The binder covered two loop regions of the target, a NIPSNAP domain-containing protein from Actinomycetes, along with a neighbouring helix and a little of one strand. This surface offered aromatic and aliphatic side chains interspersed with glycines.

Target sequence: MSYRHQILRNLKFGTLADFVGAEKEKNALRIQAGLTPYAIWSPAFGGLHHLVLEAEFESMAAFEAEHLAAKAIDGIAALNARQLECVIEGTAQDRMQRLSLEAGQA

Starting antibody Fv: VH: EVQLVESGGGLVQPGGSLRLSCAASGFTFSDYYMNWVRQAPGKGLEWVGQIENKADGSTTHYAESVKGRFTISRDDSKNSLYLQMNSLKTEDTAVYYCARNAEGSFEGFDYWGQGTTVTVSS VL: DIVMTQTPLSLSVTPGQPASISCKSSQSLNVLLDRNFLNWVLQKPGQSPQRLIYEATNRASGVPDRFSGSGSGTDFTLKISRVEAEDVGVYYCMQYLNSTTFGQGTKLEIK

Computed backbone of the complex, before any changes:
Amino acid sequence: MSYRHQILRNLKFGTLADFVGAEKEKNALRIQAGLTPYAIWSPAFGGLHHLVLEAEFESMAAFEAEHLAAKAIDGIAALNARQLECVIEGTAQDRMQRLSLEAGQA
Amino acid sequence: EVQLVESGGGLVQPGGSLRLSCAASGFTFSDYYMNWVRQAPGKGLEWVGQIENKADGSTTHYAESVKGRFTISRDDSKNSLYLQMNSLKTEDTAVYYCARNAEGSFEGFDYWGQGTTVTVSS
Amino acid sequence: DIVMTQTPLSLSVTPGQPASISCKSSQSLNVLLDRNFLNWVLQKPGQSPQRLIYEATNRASGVPDRFSGSGSGTDFTLKISRVEAEDVGVYYCMQYLNSTTFGQGTKLEIK
């Protein structure tokens, strides 16, 4: 995997279970469609309302094809809307990164 | 050793105000989320609110029963947690405990203070 | 808010006998990392609360191994294999997934 998509979300207090539940449902739909599911990373220390969702892709073209295919899945829009209600307005960020050095390379 | 010592409790009339303090020692106070929990006479425990650590901006959260009347604050230079209670009602009568979130996000509350008593009575 | 319901609300136990306390949550507590966001807390007479169990099943430091927690999702149990006189007090389950809420408490007494 040479590309990493990270989704950074700061959640309104008390909405963690709703947000994570919706992401688990989206992952079930992604897997059923043969698409890449996202991992959920939470703080090991402190509060749990500051999440990073992460998935890896072989190329930017693969990411864009999967993004378009995921948008076409019945129910995805409703799940995205549920998640939007959980996010503190104006704090959502996404990052797309390319691998430049593998661990263990000299 | 981790220690949490509450103070500032007393007798107050309905509509009055009171400020509670929790003195912390034995740990890096600014790294921890802190909570207030209360217990009315002969009743169970009720969460009052939480303040996040310094790194997360010391953001506060409250139970609906106290929102708008109570304010949690912290002074990391004094290792102290505060609860400002305004517009007090008789149902606010309780022992008030401060409690620390465990360092691990998944471990709940690991240390509790001894409590301080607030009595709201006409 | 997630409602925590304990049963029974009181127990009277002969020393040396087992005790069991049930706690049910109105929502699942294992929605993240398959970890259950549940403490069991003991308040001995005249004392402040102290943590017994975290993540539903793990004993806190210094807690005797006669205490055990079990369950997942919405149904949780605290067991004391052999009740001793020092175990008297009120036991609370506590969730910390969304905000924090406590069960009503279970008072344990020695007969």

All structures and outcomes here were computed, and none reflects a measured affinity. Binder residues are marked HC (heavy chain) or LC (light chain) and numbered sequentially along each chain; unmarked residues belong to the target.

## Round 1

HC E52 grazed H50, while HC S105 touched L48 and hydrogen-bonded to the backbone from P43 to G46. Changing HC E to Q at position 52 and S to L at position 105 brought a predicted loss. No reliable pose emerged, so the cause stayed unclear.

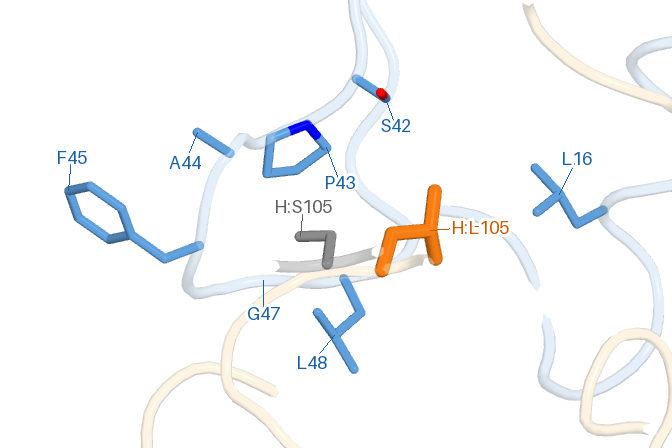
HC S to L at position 105 near A44, F45 and L48, with the old side chain gray, the new orange and target residues blue. The close-ups each come from a single predicted structure, whose polar contacts are dashed; the text goes by what most predictions agree on, which may be fewer bonds.

## Round 2

LC L to H at position 97 and S to N at position 99 altered residues resting on L16 and A17, and on F13, respectively. A predicted loss followed, with the pose uncertain. Histidine may have suited its nonpolar neighbours poorly, though neither change was isolated.

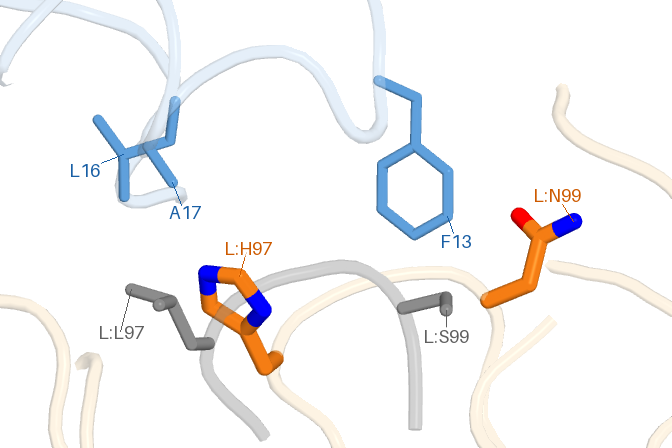
LC L to H at position 97 and S to N at position 99, with F13, L16 and A17.

## Round 3

HC E to I at position 52 replaced the glutamate that skimmed H50. This was a predicted loss. The binder could not be placed confidently, but the position may prefer a polar partner for histidine.

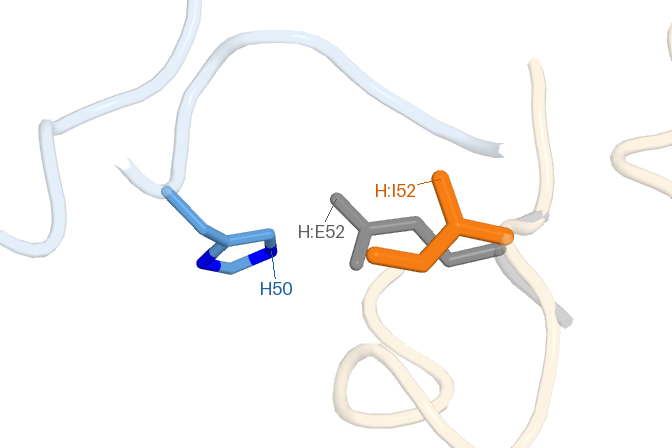
HC E to I at position 52 near H50, overlaid on the earlier pose.

## Round 4

HC S to V at position 105 removed the hydroxyl beside the backbone from P43 to G46. The prediction hardly moved, and the starting design stayed. Valine kept the backbone bond to A44 and met F45, G47 and L48, while HC F106 left L48. Packing apparently offset the missing hydrogen bonds.

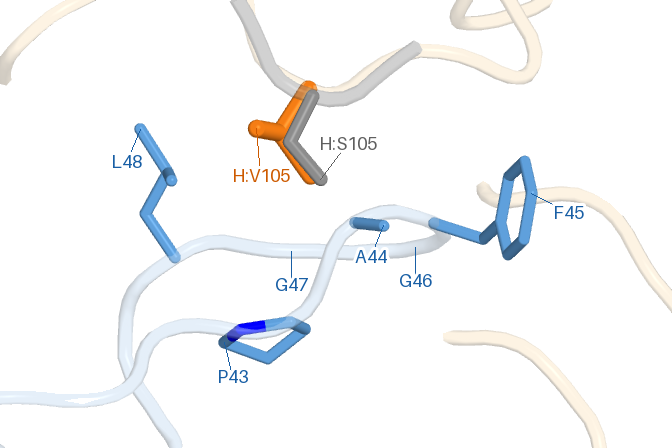
HC S to V at position 105, with P43 through L48.

## Round 5

HC G to M at position 104 came with LC A to S at position 60 and LC N to D at position 98. The glycine had brushed A44 and F45, the alanine had no steady contact, and the asparagine bonded to G14's backbone. Together they gave a predicted gain and were carried forward.

HC M104 lay against F45, LC S60 still lacked steady contact, and LC D98 bonded to the backbone of G14, T15 and L16. HC E52 gained a bond to H49, while HC S105 lost its F45 bond and HC F106 left L48. A carboxylate suits backbone amides exposed at the start of a helix, a plausible contribution, although the changes were not separated.

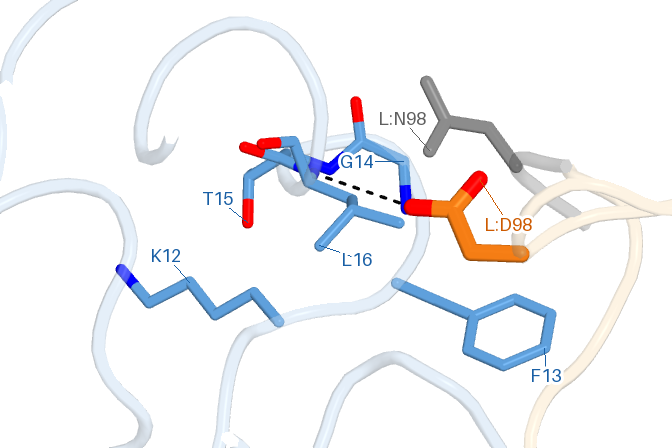
LC N to D at position 98 beside G14, T15 and L16, with the old binder overlaid on the new pose.

## Round 6

HC S to G at position 105 removed the serine contacting P43, A44 and L48. Alongside it, LC L to I at position 32 and F to L at position 37 altered the partners of V20 and L48. The result was a predicted loss without a dependable pose, perhaps from a looser loop or thinner packing.

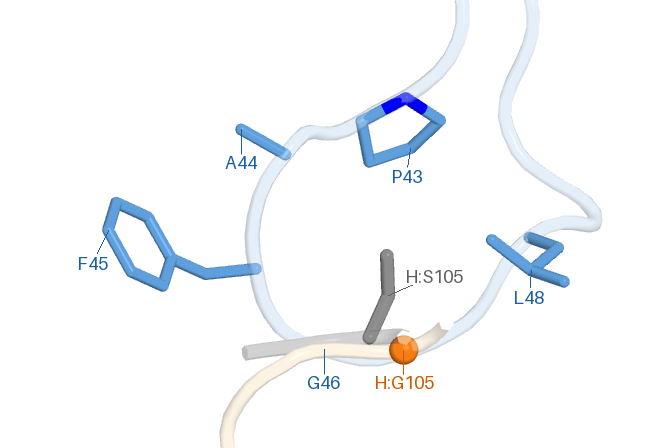
HC S to G at position 105 near P43, A44 and L48.

## Round 7

LC V to I at position 31 enlarged a residue touching A17 and V20. It earned a predicted gain and was kept. Isoleucine met L16 and A17, LC L32 reached L48, and H49 bonded to LC D98 instead of HC E52. The extra carbon probably seated the light chain better against the helix.

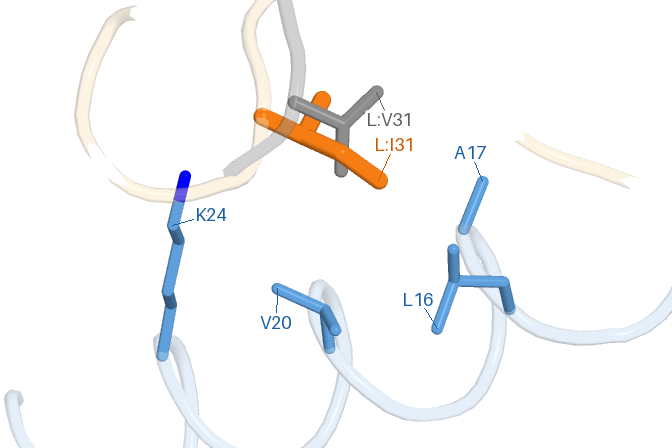
LC V to I at position 31, with L16, A17, V20 and K24.

## Round 8

LC L to N at position 33 and S to M at position 99 replaced residues that grazed S42 and rested on F13, respectively. With a predicted gain, this became the best design so far. The partners stayed the same; methionine may have covered the ring better, or asparagine better tolerated solvent.

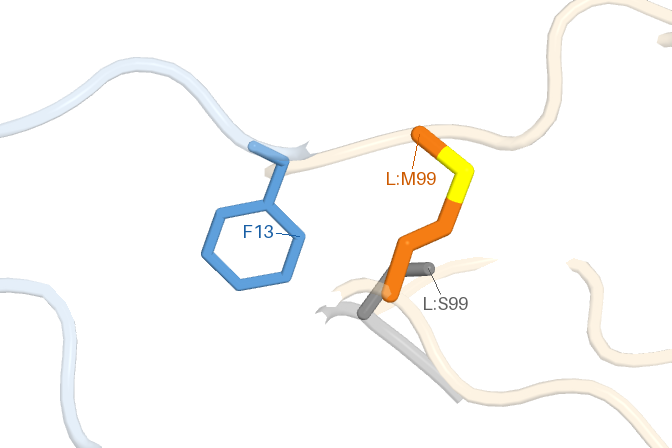
LC S to M at position 99 beside F13.

## Round 9

LC L to I at position 97 moved the branch in a side chain touching L16, and produced a predicted loss. That contact survived, but LC D98 lost its T15 bond and H49 packing, suggesting that branching nearer the backbone disturbed this neighbour.

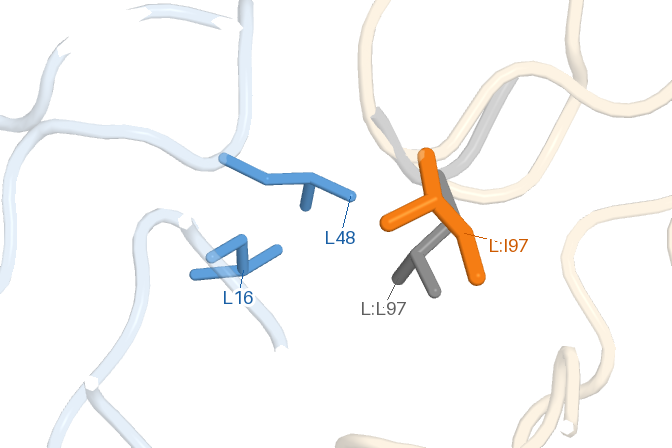
LC L to I at position 97, with L16 and L48.

## Round 10

HC D to S at position 56 shortened a residue lying against H50. The prediction was essentially level, so aspartate stayed. Serine only brushed H50, implying that this packing mattered little.

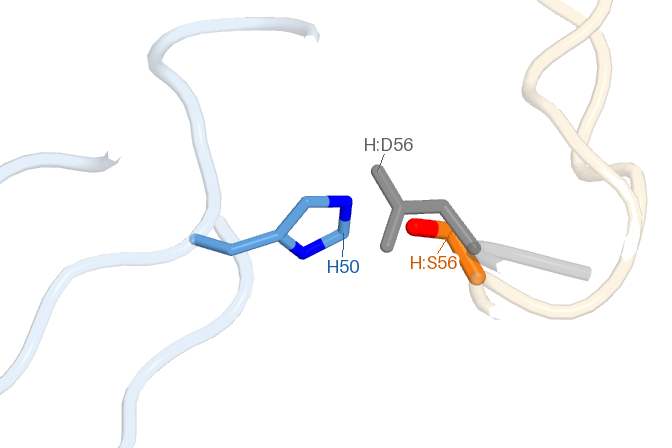
HC D to S at position 56 beside H50.

## Round 11

LC D to E at position 98 lengthened the acid bonded to G14, T15, L16 and H49. It registered a predicted loss. Glutamate kept the backbone bonds and touched F13, and nearby helix packing grew, but its H49 contact disappeared. Aspartate's length seemingly served both loops at once.

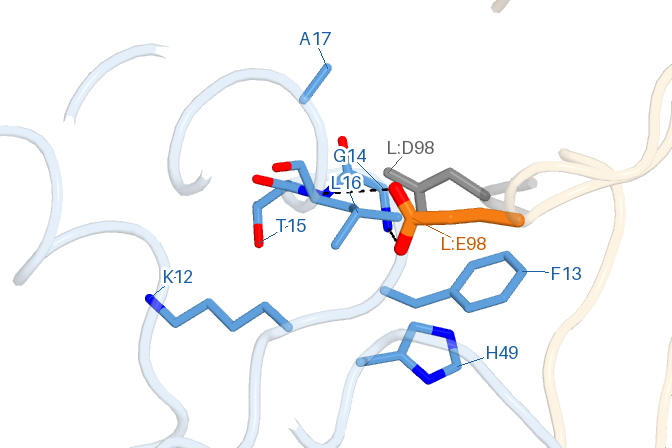
LC D to E at position 98, with G14, T15, L16 and H49.

## Round 12

LC T to I at position 100 concerned a residue without lasting target contact. A predicted gain put it into the best design so far. Isoleucine made no lasting contact either, so the contacts left this unexplained.

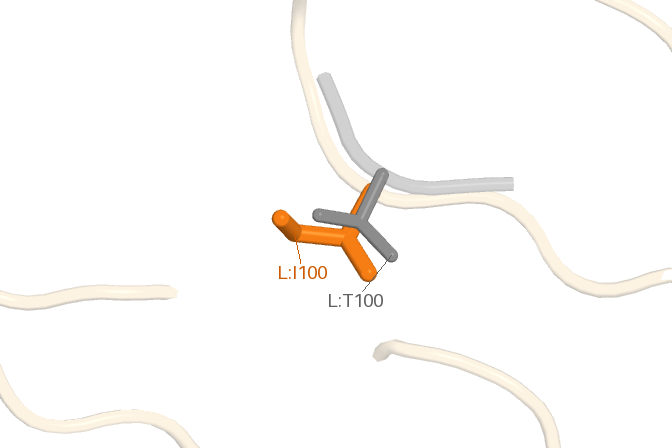
LC T to I at position 100, with no target residue near enough to draw.

## Round 13

LC D to T at position 98 removed the carboxylate bridging H49 and the backbone from G14 to L16. The predicted loss was large. Threonine merely touched G14, probably lacking the reach and charge for those bonds. New contacts from LC I31 to K24 and LC L32 to V20 did not compensate.

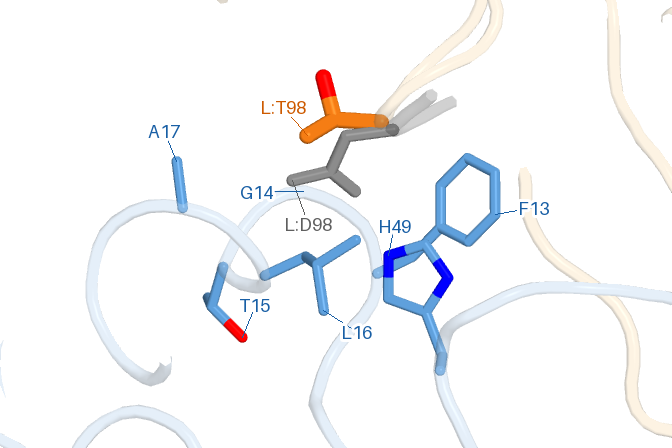
LC D to T at position 98 near G14, T15, L16 and H49.

## Round 14

HC Y to E at position 33 replaced the ring covering G46 and G47. It came with LC N to F at position 33, which skimmed S42, and LC M to S at position 99, which touched F13. The combination was a predicted loss.

Glutamate kept the G47 backbone bond but packed only against G46, phenylalanine leaned on S42, and serine still met F13. HC S105 reached L48, while HC E103 lost its backbone bond to G46. Poorer coverage of the glycines or F13 may have been responsible.

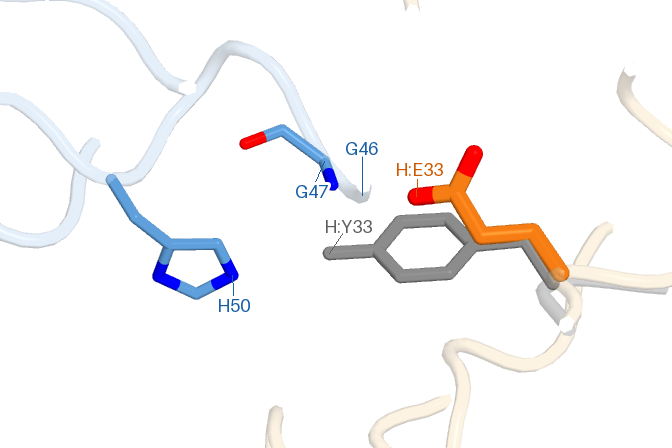
HC Y to E at position 33, with G46, G47 and H50.

## Round 15

HC S to V at position 105 was tried again, with serine now bonding to P43 and A44. Neither gain nor loss was predicted, and serine stayed. Valine retained the A44 backbone bond and packed from P43 through L48, again apparently an even trade.

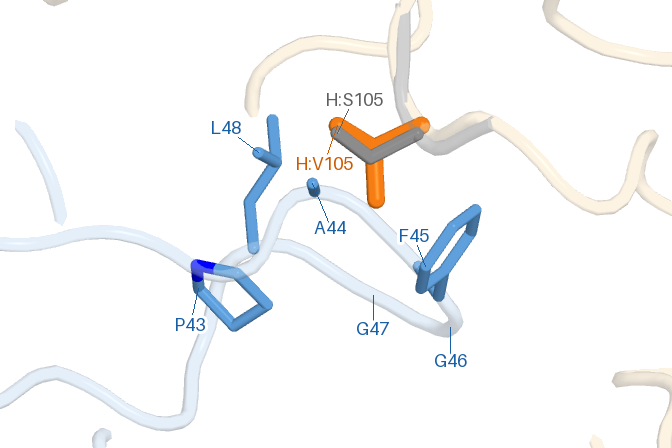
HC S to V at position 105 beside P43 through L48.

## Round 16

HC S to W at position 105 replaced the partner of P43 and A44, and LC D to K at position 98 that of G14, T15, L16 and H49. A large predicted loss resulted.

Tryptophan met G46 and L48 and lysine formed a salt bridge with D18, but both positions lost their former hydrogen bonds. HC E52 lost a bond to H50, and light-chain packing shifted from L16 and L48 toward V20. Bulk, charge reversal or both probably displaced the binder.

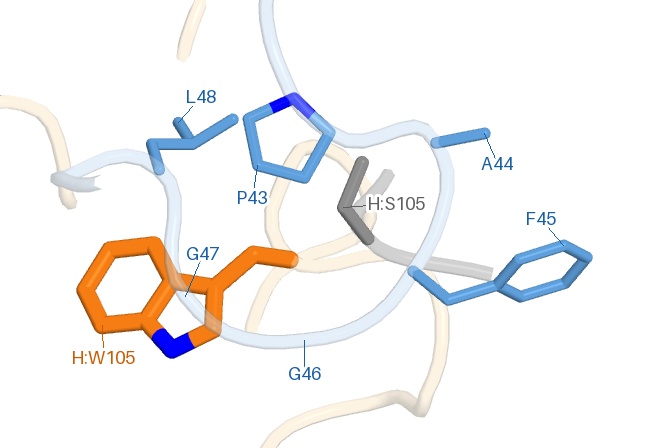
HC S to W at position 105, with P43 through L48.

## What the predictions favored

The best design came from round 12, a large predicted gain over the start with a confidently modelled interface. It carried HC M104 and LC I31, N33, S60, D98, M99 and I100.

Final sequence: VH: EVQLVESGGGLVQPGGSLRLSCAASGFTFSDYYMNWVRQAPGKGLEWVGQIENKADGSTTHYAESVKGRFTISRDDSKNSLYLQMNSLKTEDTAVYYCARNAEMSFEGFDYWGQGTTVTVSS VL: DIVMTQTPLSLSVTPGQPASISCKSSQSLNILNDRNFLNWVLQKPGQSPQRLIYEATNRSSGVPDRFSGSGSGTDFTLKISRVEAEDVGVYYCMQYLDMITFGQGTKLEIK

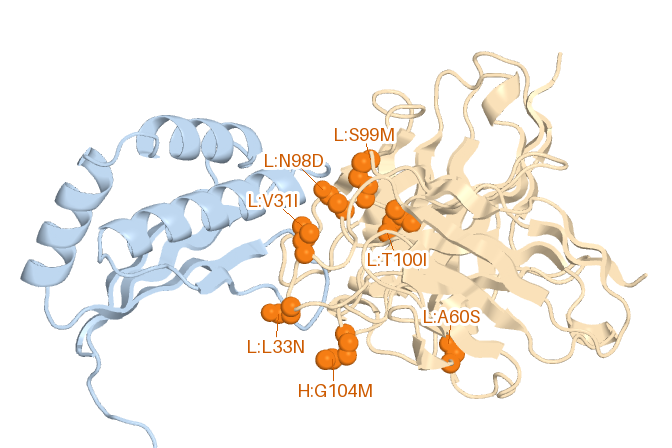
The final complex, target pale blue and binder pale orange, with changed side chains as orange spheres.

The predictions most clearly favored aspartate at LC 98, joining H49 to the backbone from G14 to L16. Around it they favored nonpolar packing: LC I31 on A17, LC L97 on L16, and LC L32 and F37 on L48. F13 was covered by LC M99 with HC W47, Q50 and H61, and F45 by HC E103 and M104, though neither methionine was tested alone. LC I100 helped without steady contact.

On the heavy chain, the preferred design kept HC Y33 over the glycines and HC E52 beside H50. HC 105 accepted serine or valine, both small and both preserving the A44 backbone bond. The predictions argued against isoleucine at HC 52 or LC 97 and, from combined changes only, glycine or bulky residues at HC 105. Above all, they disfavored lengthening or removing the acid at LC 98.